# Changing an antibody's contacts with a HicB-like antitoxin

The target was a HicB-like antitoxin domain-containing protein from Lentilactobacillus.

Target sequence: MKSDIVIYPVVLVEDGSHYFVEAPDFPNGFTQGDNMIDAIKMAMDLIGNLLQDKTNYPKPSEIGTISLKANEQVVYVSVDLTEFRMQHPEVTKIAVEIPAYLDQLAREHELNLSQVTTSVLKTKFGC

Starting antibody, numbered sequentially along each chain: VH: QVQLQQSGTELVMPGASVKMSCKASGYTFTDYDIHWVKQRPGQGLEWIGSIDPEKDDTSHNEKFKGKATLTVDESSSTAYMQLSSLTSEDSAVYFCSRTETRMRPLDYWGQGTSVTVSS VL: DIVLTQSPAILSVSPGERVSFSCRASQNVSILLHWYQQRTNESPRLIIKYGTNSVSGIPSRFSGSGSGTDFTLSINSVESEDIADYYCQQGNGEPWTFGGGTKLELK

A model of the two together, with the target as the first chain:
């Protein structure tokens, strides 16, 4: 399976004991971290969450077009969306038919059919 | 010391216009956007709009488009808001406040300008 | 418009009690939610920014938590000077909007 890697610039703004993050290519592209390294990790998570359910991605801005103040820095952040999606799977609803006695047993034992189904599928496919 | 000093109380007639000021000091005026906020007596806060003093670029709450006109005088570090076609609904305290370009909390506020529209 | 619903409308507490203020957004505002205090006949004052961040000059008894749609302002031990109206404000979408406010009273 081919990795789907995206790269975006983010602006880090030093603000007291925190670093504020803006991802200019995203309308809701804001986060923060406790230090510069944490802010970069938070930026990677932000971009992953914004794009994990998308098939079309915004065009990354060129760093040279981003104006910076004295307390601002710009860095590129890389996100492997294939890896991100595997770690943060989207859920879907499906309808399945099962024997009624198994449905009754599952209810009596308070089984979570979603968890059971997911576990079996992971085992079957080596996930 | 950051200060936003607003102009004094206005008593005006219906249908008139009023122009109030917000003079900034203690910081680089063009590094911050100026925002205007309305508060009617005993009521909450309502965002009117903002102006970027460097670009002279404005944003408005659609509700106030045509009612409020935002301008700046960079040389005097002063922002202005003009309210037109005044009605009793415009009787309120009007605050100016500021935000950094990328950082968006309203971190300093003026003392407010009270506008009363008499019958 | 993004609606911010503050609850309760009025909080009556004794000095020294912990109090919490709720703000719920009608859609995700990320970390772009800020809290303001307004004492009688004063302008609003920023007390918490970005949902959780402290503001210089604000007593440490004030704290914030939450992100996305559910936000909480807390005062660990209420003092008489904390009598005021408290507003949340989102800056994620235009128009910027404020909650309806919560009035803090002392018994």
């Amino acid at each position: 399976m081919k990795s789907d890697i995206v790269i975006y610039p983010v602006v880090l703004v030093e603000d007291g004991s925190h670093y504020f993050v803006e991802a200019p290519d995203f309308p809701n592209g804001f986060t923060q971290g406790d230090n510069m390294i944490d802010a970069i990790k938070m930026a990677m998570d932000l971009i992953g969450n914004l794009l994990q359910d998308k098939t079309n991605y915004p065009k990354p801005s060129e760093i040279g077009t981003i104006s910076l103040k004295a307390n601002e820095q710009v860095v590129y952040v890389s996100v492997d969306l294939t890896e991100f999606r595997m770690q943060h799977p989207e859920v879907t609803k499906i309808a399945v038919e099962i024997p009624a006695y198994l449905d009754q047993l599952a209810r009596e034992h308070e089984l979570n059919l979603s968890q059971v189904t997911t576990s079996v599928l992971k085992t079957k496919f080596g996930c | 010391q950051v200060q936003l000093q607003q102009s004094g109380t206005e008593l005006v007639m219906p249908g008139a216009s009023v122009k109030m000021s917000c003079k900034a000091s203690g910081y680089t005026f063009t590094d911050y956007d100026i925002h205007w906020v309305k508060q009617r007596p005993g009521q909450g806060l309502e965002w009117i709009g903002s102006i970027d003093p460097e670009k002279d670029d404005t944003s408005h709450n659609e509700k106030f488009k045509g009612k409020a006109t935002l301008t700046v005088d960079e040389s005097s570090s002063t922002a202005y808001m003009q309210l037109s076609s005044l009605t009793s609904e415009d009787s309120a305290v009007y605050f100016c406040s500021r935000t950094e370009t990328r950082m968006r909390p309203l971190d300093y506020w003026g003392q407010g300008t009270s506008v009363t529209v008499s019958s | 418009d993004i609606v911010l619903t503050q609850s309760p409308a009025i909080l009556s507490v004794s000095p020294g009690e912990r109090v919490s203020f709720s703000c719920r957004a009608s859609q995700n505002v990320s970390i772009l939610l800020h809290w303001y205090q307004q004492r009688t006949n004063e302008s609003p004052r920023l007390i918490i920014k970005y949902g959780t961040n402290s503001v210089s000059g604000i007593p440490s008894r004030f704290s914030g938590s939450g992100s996305g749609t559910d936000f909480t302002l807390s005062i660990n031990s209420v003092e008489s000077e904390d009598i005021a109206d408290y507003y949340c404000q989102q800056g994620n979408g235009e128009p910027w909007t404020f909650g309806g406010g919560t009035k803090l009273e002392l018994k």

All structures and binding outcomes here were computed, not measured.

1. The first round tried VL L32F, at a leucine that rested against the target's Phe30. With it in place, predicted binding fell. The model could not place the variant reliably, but a rigid ring may have been too bulky beside Phe30.

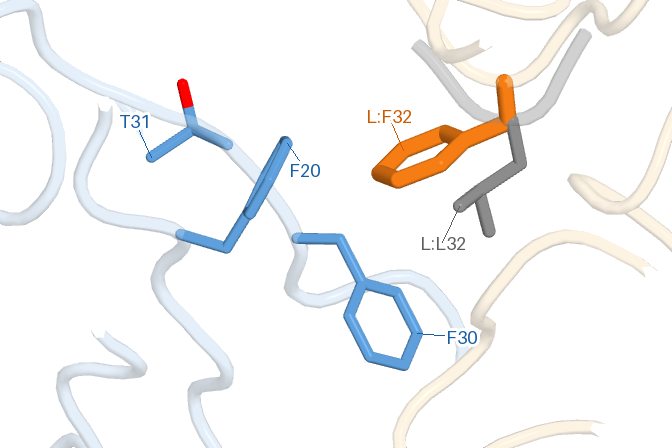
VL L32F near target Phe20, Phe30 and Thr31, with the old side chain gray, the new one orange and target residues blue. Here and below, any dashes link polar atoms that lie close in one sampled model; the text goes by what most predictions agree on, which may be fewer bonds.

2. VL K49R changed a framework lysine that formed a salt bridge with target Asp15. Relative to the starting design, modelled binding deteriorated. Arginine made the same bridge, so the contacts did not explain the loss.

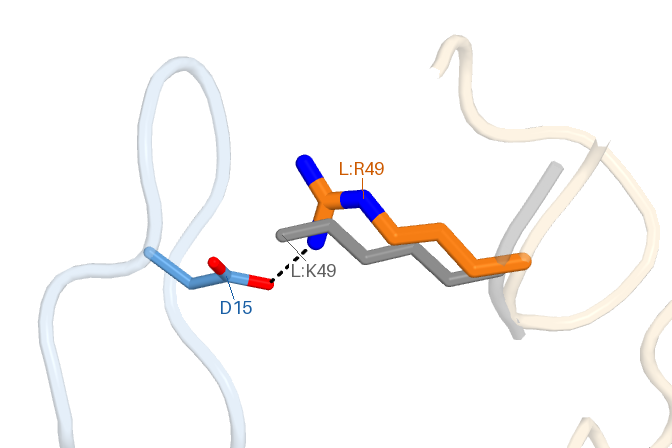
VL K49R beside target Asp15.

3. This round combined VH T101L/R102N with VL N92L. VH Thr101 grazed target Lys69, and VL Asn92 hydrogen-bonded to target Asn28. VH Arg102 lay against the target's Val11 and Glu72, formed salt bridges with Glu22 and Glu72, and hydrogen-bonded to the Ser67 backbone. Introducing the three changes brought a steep decline in predicted binding. No dependable structure emerged. Losing the arginine's network was a plausible cause, though no change was isolated.

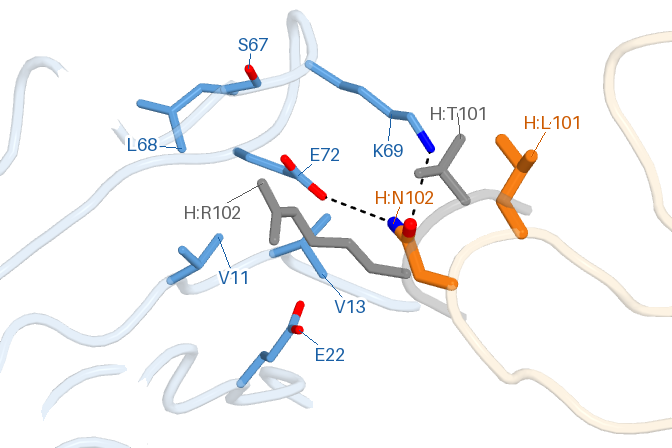
VH T101L/R102N near target Val11, Glu22, Ser67, Lys69 and Glu72.

4. VL N53D replaced an asparagine hydrogen-bonded to target Gln32. The model's estimate was that it weakened binding greatly. The new contacts were uncertain, but aspartate adds a negative charge and lacks the amide's hydrogen-bond donor, and either could have mattered.

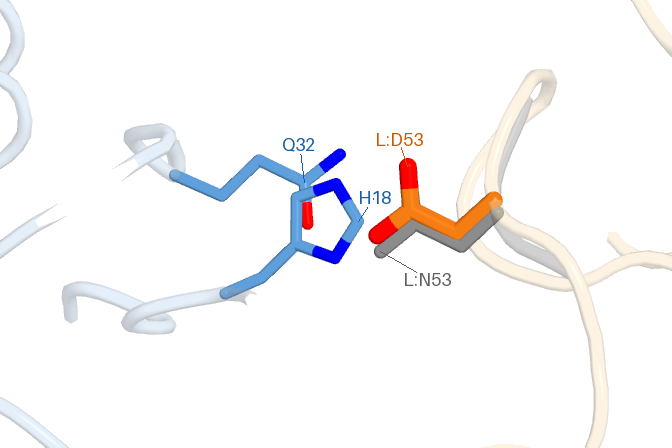
VL N53D laid onto the earlier design's pose, beside target His18 and Gln32.

5. VL L32Y returned to the leucine touching target Phe30. This variant was predicted to be a much weaker binder than the starting design. Its placement was unresolved, but together with round 1 it suggested that aromatic rings fitted poorly here.

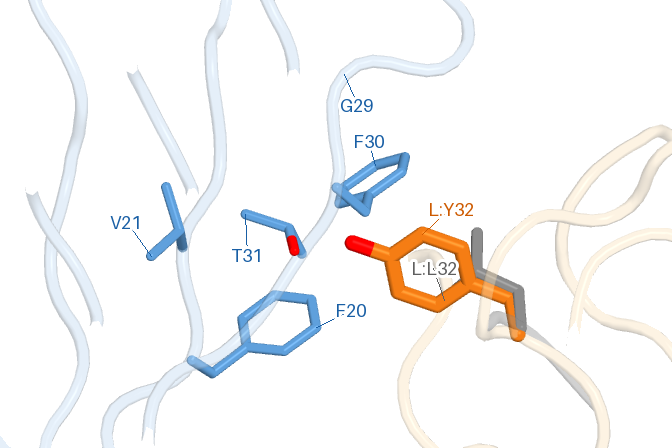
VL L32Y laid onto the earlier design's pose, near target Phe20, Phe30 and Thr31.

6. VH R102Q changed only the arginine bridging target Glu22 and Glu72. It yielded an antibody expected to grip far less firmly, with no trustworthy model of the complex. Glutamine can form hydrogen bonds, but being shorter and neutral, it probably could not stand in for two salt bridges.

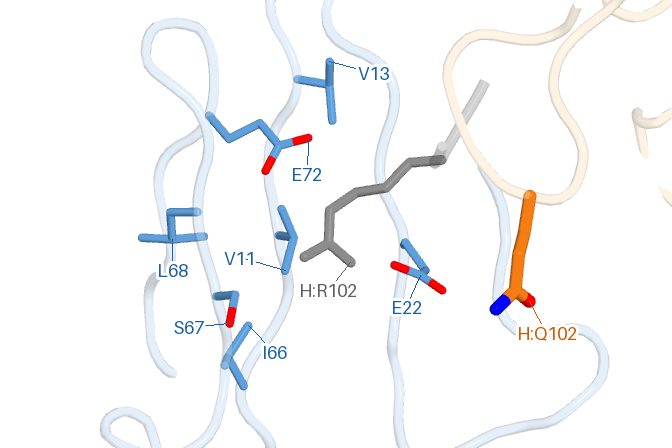
VH R102Q laid onto the earlier design's pose, near target Val11, Glu22, Ser67 and Glu72.

7. VL L32M/N92V changed the leucine against target Phe30 and the asparagine bonded to target Asn28. With the pair in place, predicted binding rose sharply, making this the best design so far. VL Met32 touched both target Phe20 and Phe30, while VL Val92 lay against target Asn28 and Phe30. Flexible methionine may have fitted where rings could not, and valine added nonpolar surface beside an aromatic patch. Neither could be credited alone.

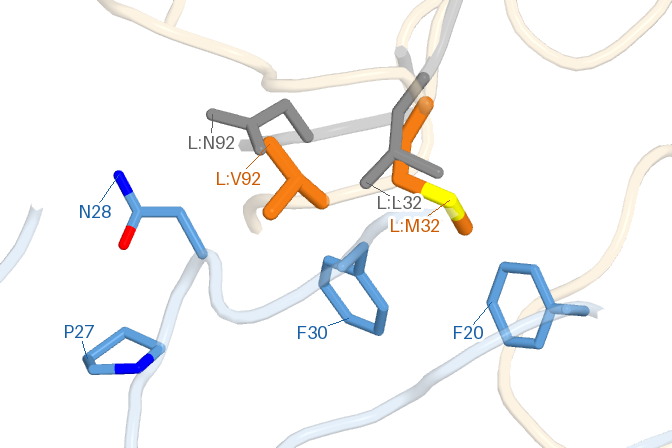
VL L32M/N92V with target Phe20, Pro27, Asn28 and Phe30.

8. VH R102I, made on that new design, replaced the arginine still paired with target Glu22 and Glu72. Computed binding deteriorated badly. The variant had no reliable binding position, plausibly because a hydrocarbon side chain left both acids without the arginine's charge.

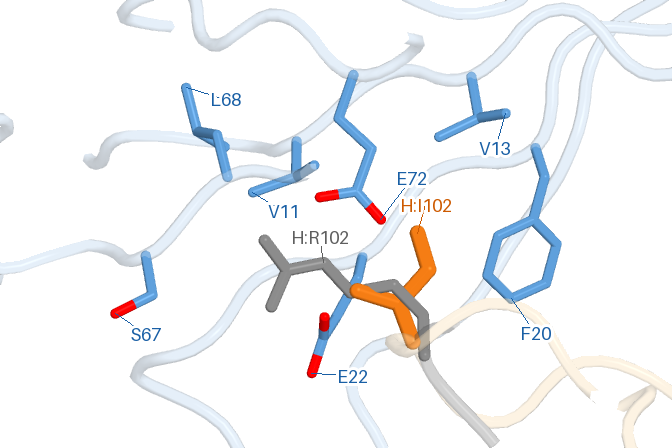
VH R102I among target Val11, Phe20, Glu22 and Glu72.

9. VH P105Y changed a CDR-H3 proline that had no consistent contact with the target. Introducing it gave an improvement in predicted binding, and it was carried forward. Tyrosine leaned against target Asp15 and hydrogen-bonded to it, while VH Arg102 gained contact with target Phe20. The longer, hydroxyl-tipped side chain probably spanned a gap that proline could not.

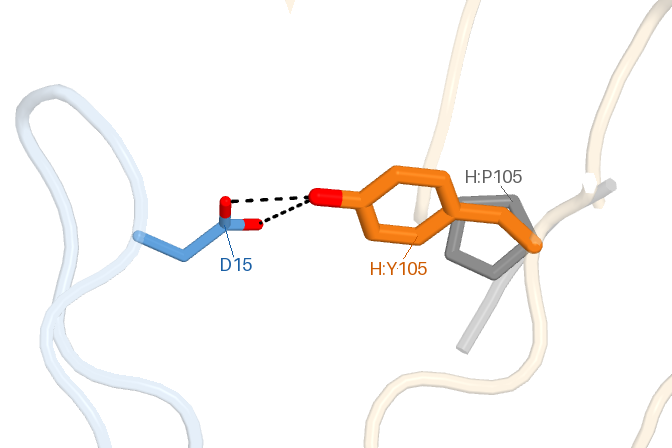
VH P105Y beside target Asp15.

10. VH R102T replaced the arginine, which now touched target Phe20 as well as Val11, Glu22, Ser67 and Glu72. The prediction was that this weakened binding severely. Threonine met target Val13 and Phe20 and hydrogen-bonded to Glu72. Elsewhere, VH Thr30 and Asp52 engaged target Lys69, and VH Lys55 reached target Ser67, while VH Met103, VL Asn28 and VL Ser30 each lost a contact. The rearrangement apparently could not make up for the missing arginine bridges.

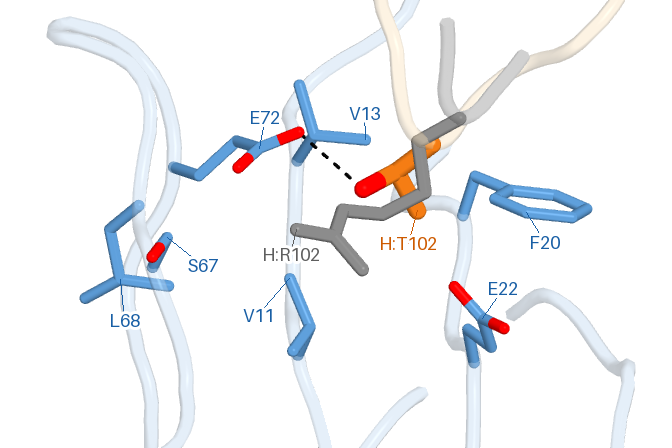
VH R102T among target Val13, Phe20, Glu22 and Glu72.

11. VH Y105W replaced the tyrosine bonded to target Asp15. The variant was modelled as a much weaker binder than the best design so far. Tryptophan only brushed Asp15, suggesting that a larger ring was no substitute for a well-placed hydroxyl.

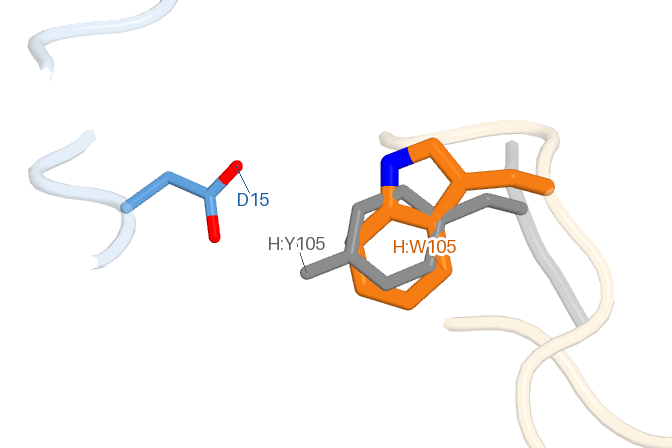
VH Y105W beside target Asp15.

12. This round joined VH T30N/R102K with VL N28S. VH Thr30 grazed target Lys69, VH Arg102 bridged both target glutamates, and VL Asn28 made a backbone hydrogen bond to the target's own Asn28. The changes yielded an antibody predicted to hold far less firmly. VH Asn30 gained a backbone bond to target Lys69, and VL Ser28 added a second bond to target Asn28. VH Lys102 kept the target's Val11, Ser67 and Glu72 but lost Glu22 and Phe20, while VH Glu100 sat near the like-charged target Glu72. Lysine's single amine may not have spanned both acids, though the blame could not be assigned to one change.

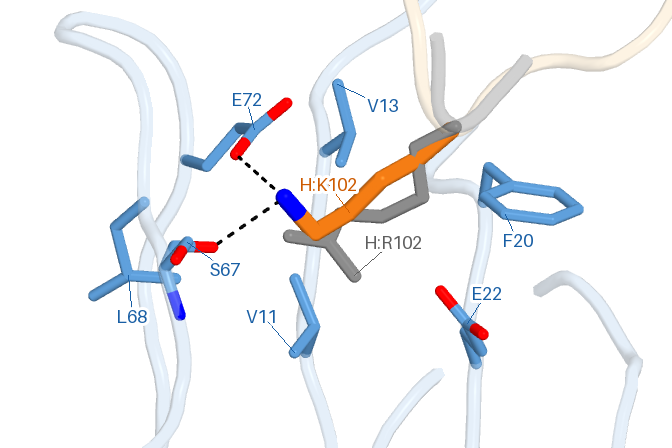
VH R102K among target Val11, Phe20, Glu22, Ser67 and Glu72.

13. Next came VH D56G/E100Q with VL S30A. VH Asp56 had no lasting target contact, VH Glu100 hydrogen-bonded to target Asn71, and VL Ser30 bonded to the backbone of target Phe30. With these in place, predicted binding rose, and all three were kept. VH Gly56 stayed out of steady contact, and VH Gln100 retained the Asn71 bond. VL Ala30 settled against target Phe30, while VL Asn28 lost its backbone bond. Shedding two negative charges may have suited the site's acidic residues, and alanine may have suited its aromatic patch, but these effects were not separated.

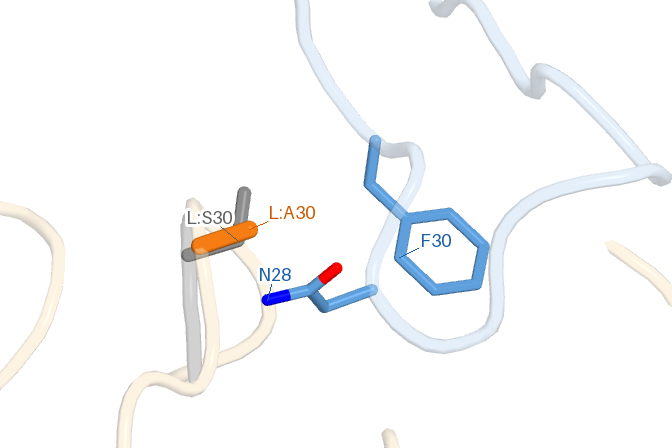
VL S30A beside target Asn28 and Phe30.

14. VH R102I was tried on this updated design, where arginine still bridged target Glu22 and Glu72. Relative to the best design so far, modelled binding deteriorated, though by less than in round 8. Isoleucine touched the target's Val11, Val13, Phe20, Glu22 and Glu72, but that packing seemingly could not replace the salt bridges and backbone bond.

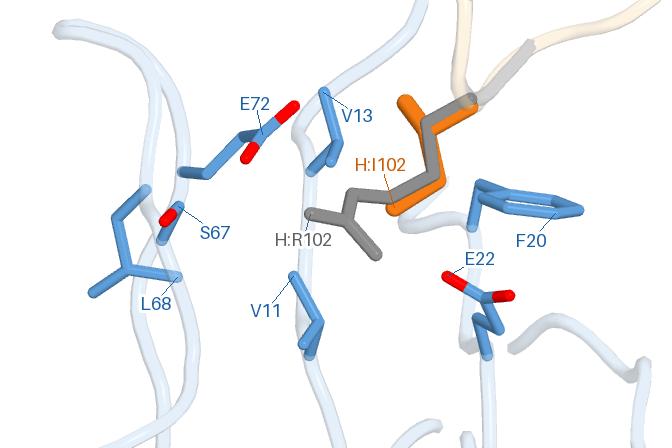
VH R102I with target Val11, Val13, Phe20, Glu22 and Glu72.

15. VH Y105L replaced the tyrosine that lay against target Asp15 and bonded to it. Introducing it brought a decline in predicted binding. Leucine found no stable partner, and VH Arg102 lost its contact with target Phe20. Like proline, leucine probably lacked both the reach and the hydrogen-bond donor for Asp15.

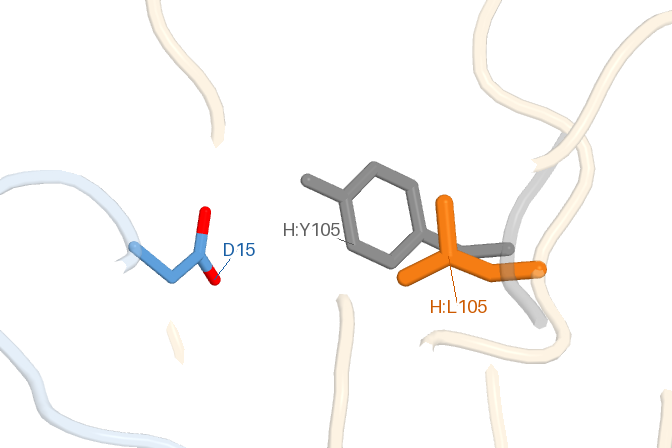
VH Y105L beside target Asp15.

The best design overall came from round 13 and carried VH D56G/E100Q/P105Y and VL S30A/L32M/N92V. It had a confidently modelled interface and was predicted to bind far better than the start.

Final sequence: VH: QVQLQQSGTELVMPGASVKMSCKASGYTFTDYDIHWVKQRPGQGLEWIGSIDPEKGDTSHNEKFKGKATLTVDESSSTAYMQLSSLTSEDSAVYFCSRTQTRMRYLDYWGQGTSVTVSS VL: DIVLTQSPAILSVSPGERVSFSCRASQNVAIMLHWYQQRTNESPRLIIKYGTNSVSGIPSRFSGSGSGTDFTLSINSVESEDIADYYCQQGVGEPWTFGGGTKLELK

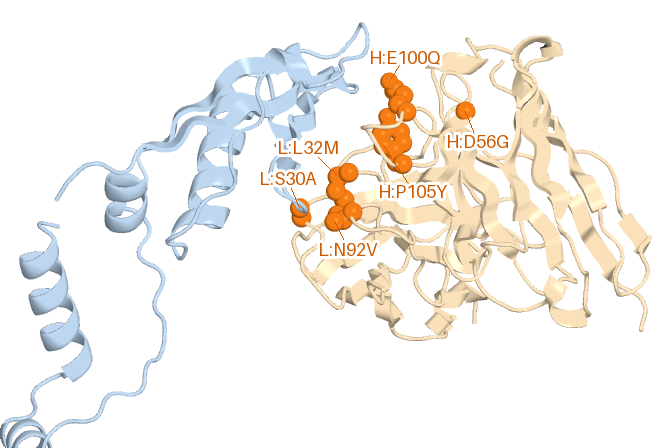
The final complex, with the target pale blue, the antibody pale orange and side chains that differ from the start as orange spheres.

Against this target, the predictions favored a CDR-H3 suited to acidic partners. That meant arginine at VH 102, bridging target Glu22 and Glu72, and tyrosine at VH 105, bonding to target Asp15. In the final model, VH Arg104 and VL Lys49 added salt bridges to target Glu22 and Asp15 respectively, and neutral VH Gln100 bonded to target Asn71.

Around the target's Phe20 and Phe30, the predictions favored nonpolar side chains: VL Ala30, Met32 and Val92, each introduced alongside other changes, joined the original VL Ile31 and VH Met103. They disfavored aromatic rings at VL 32, arginine at VL 49, aspartate at VL 53, tryptophan or leucine at VH 105, and every variant that gave up VH Arg102.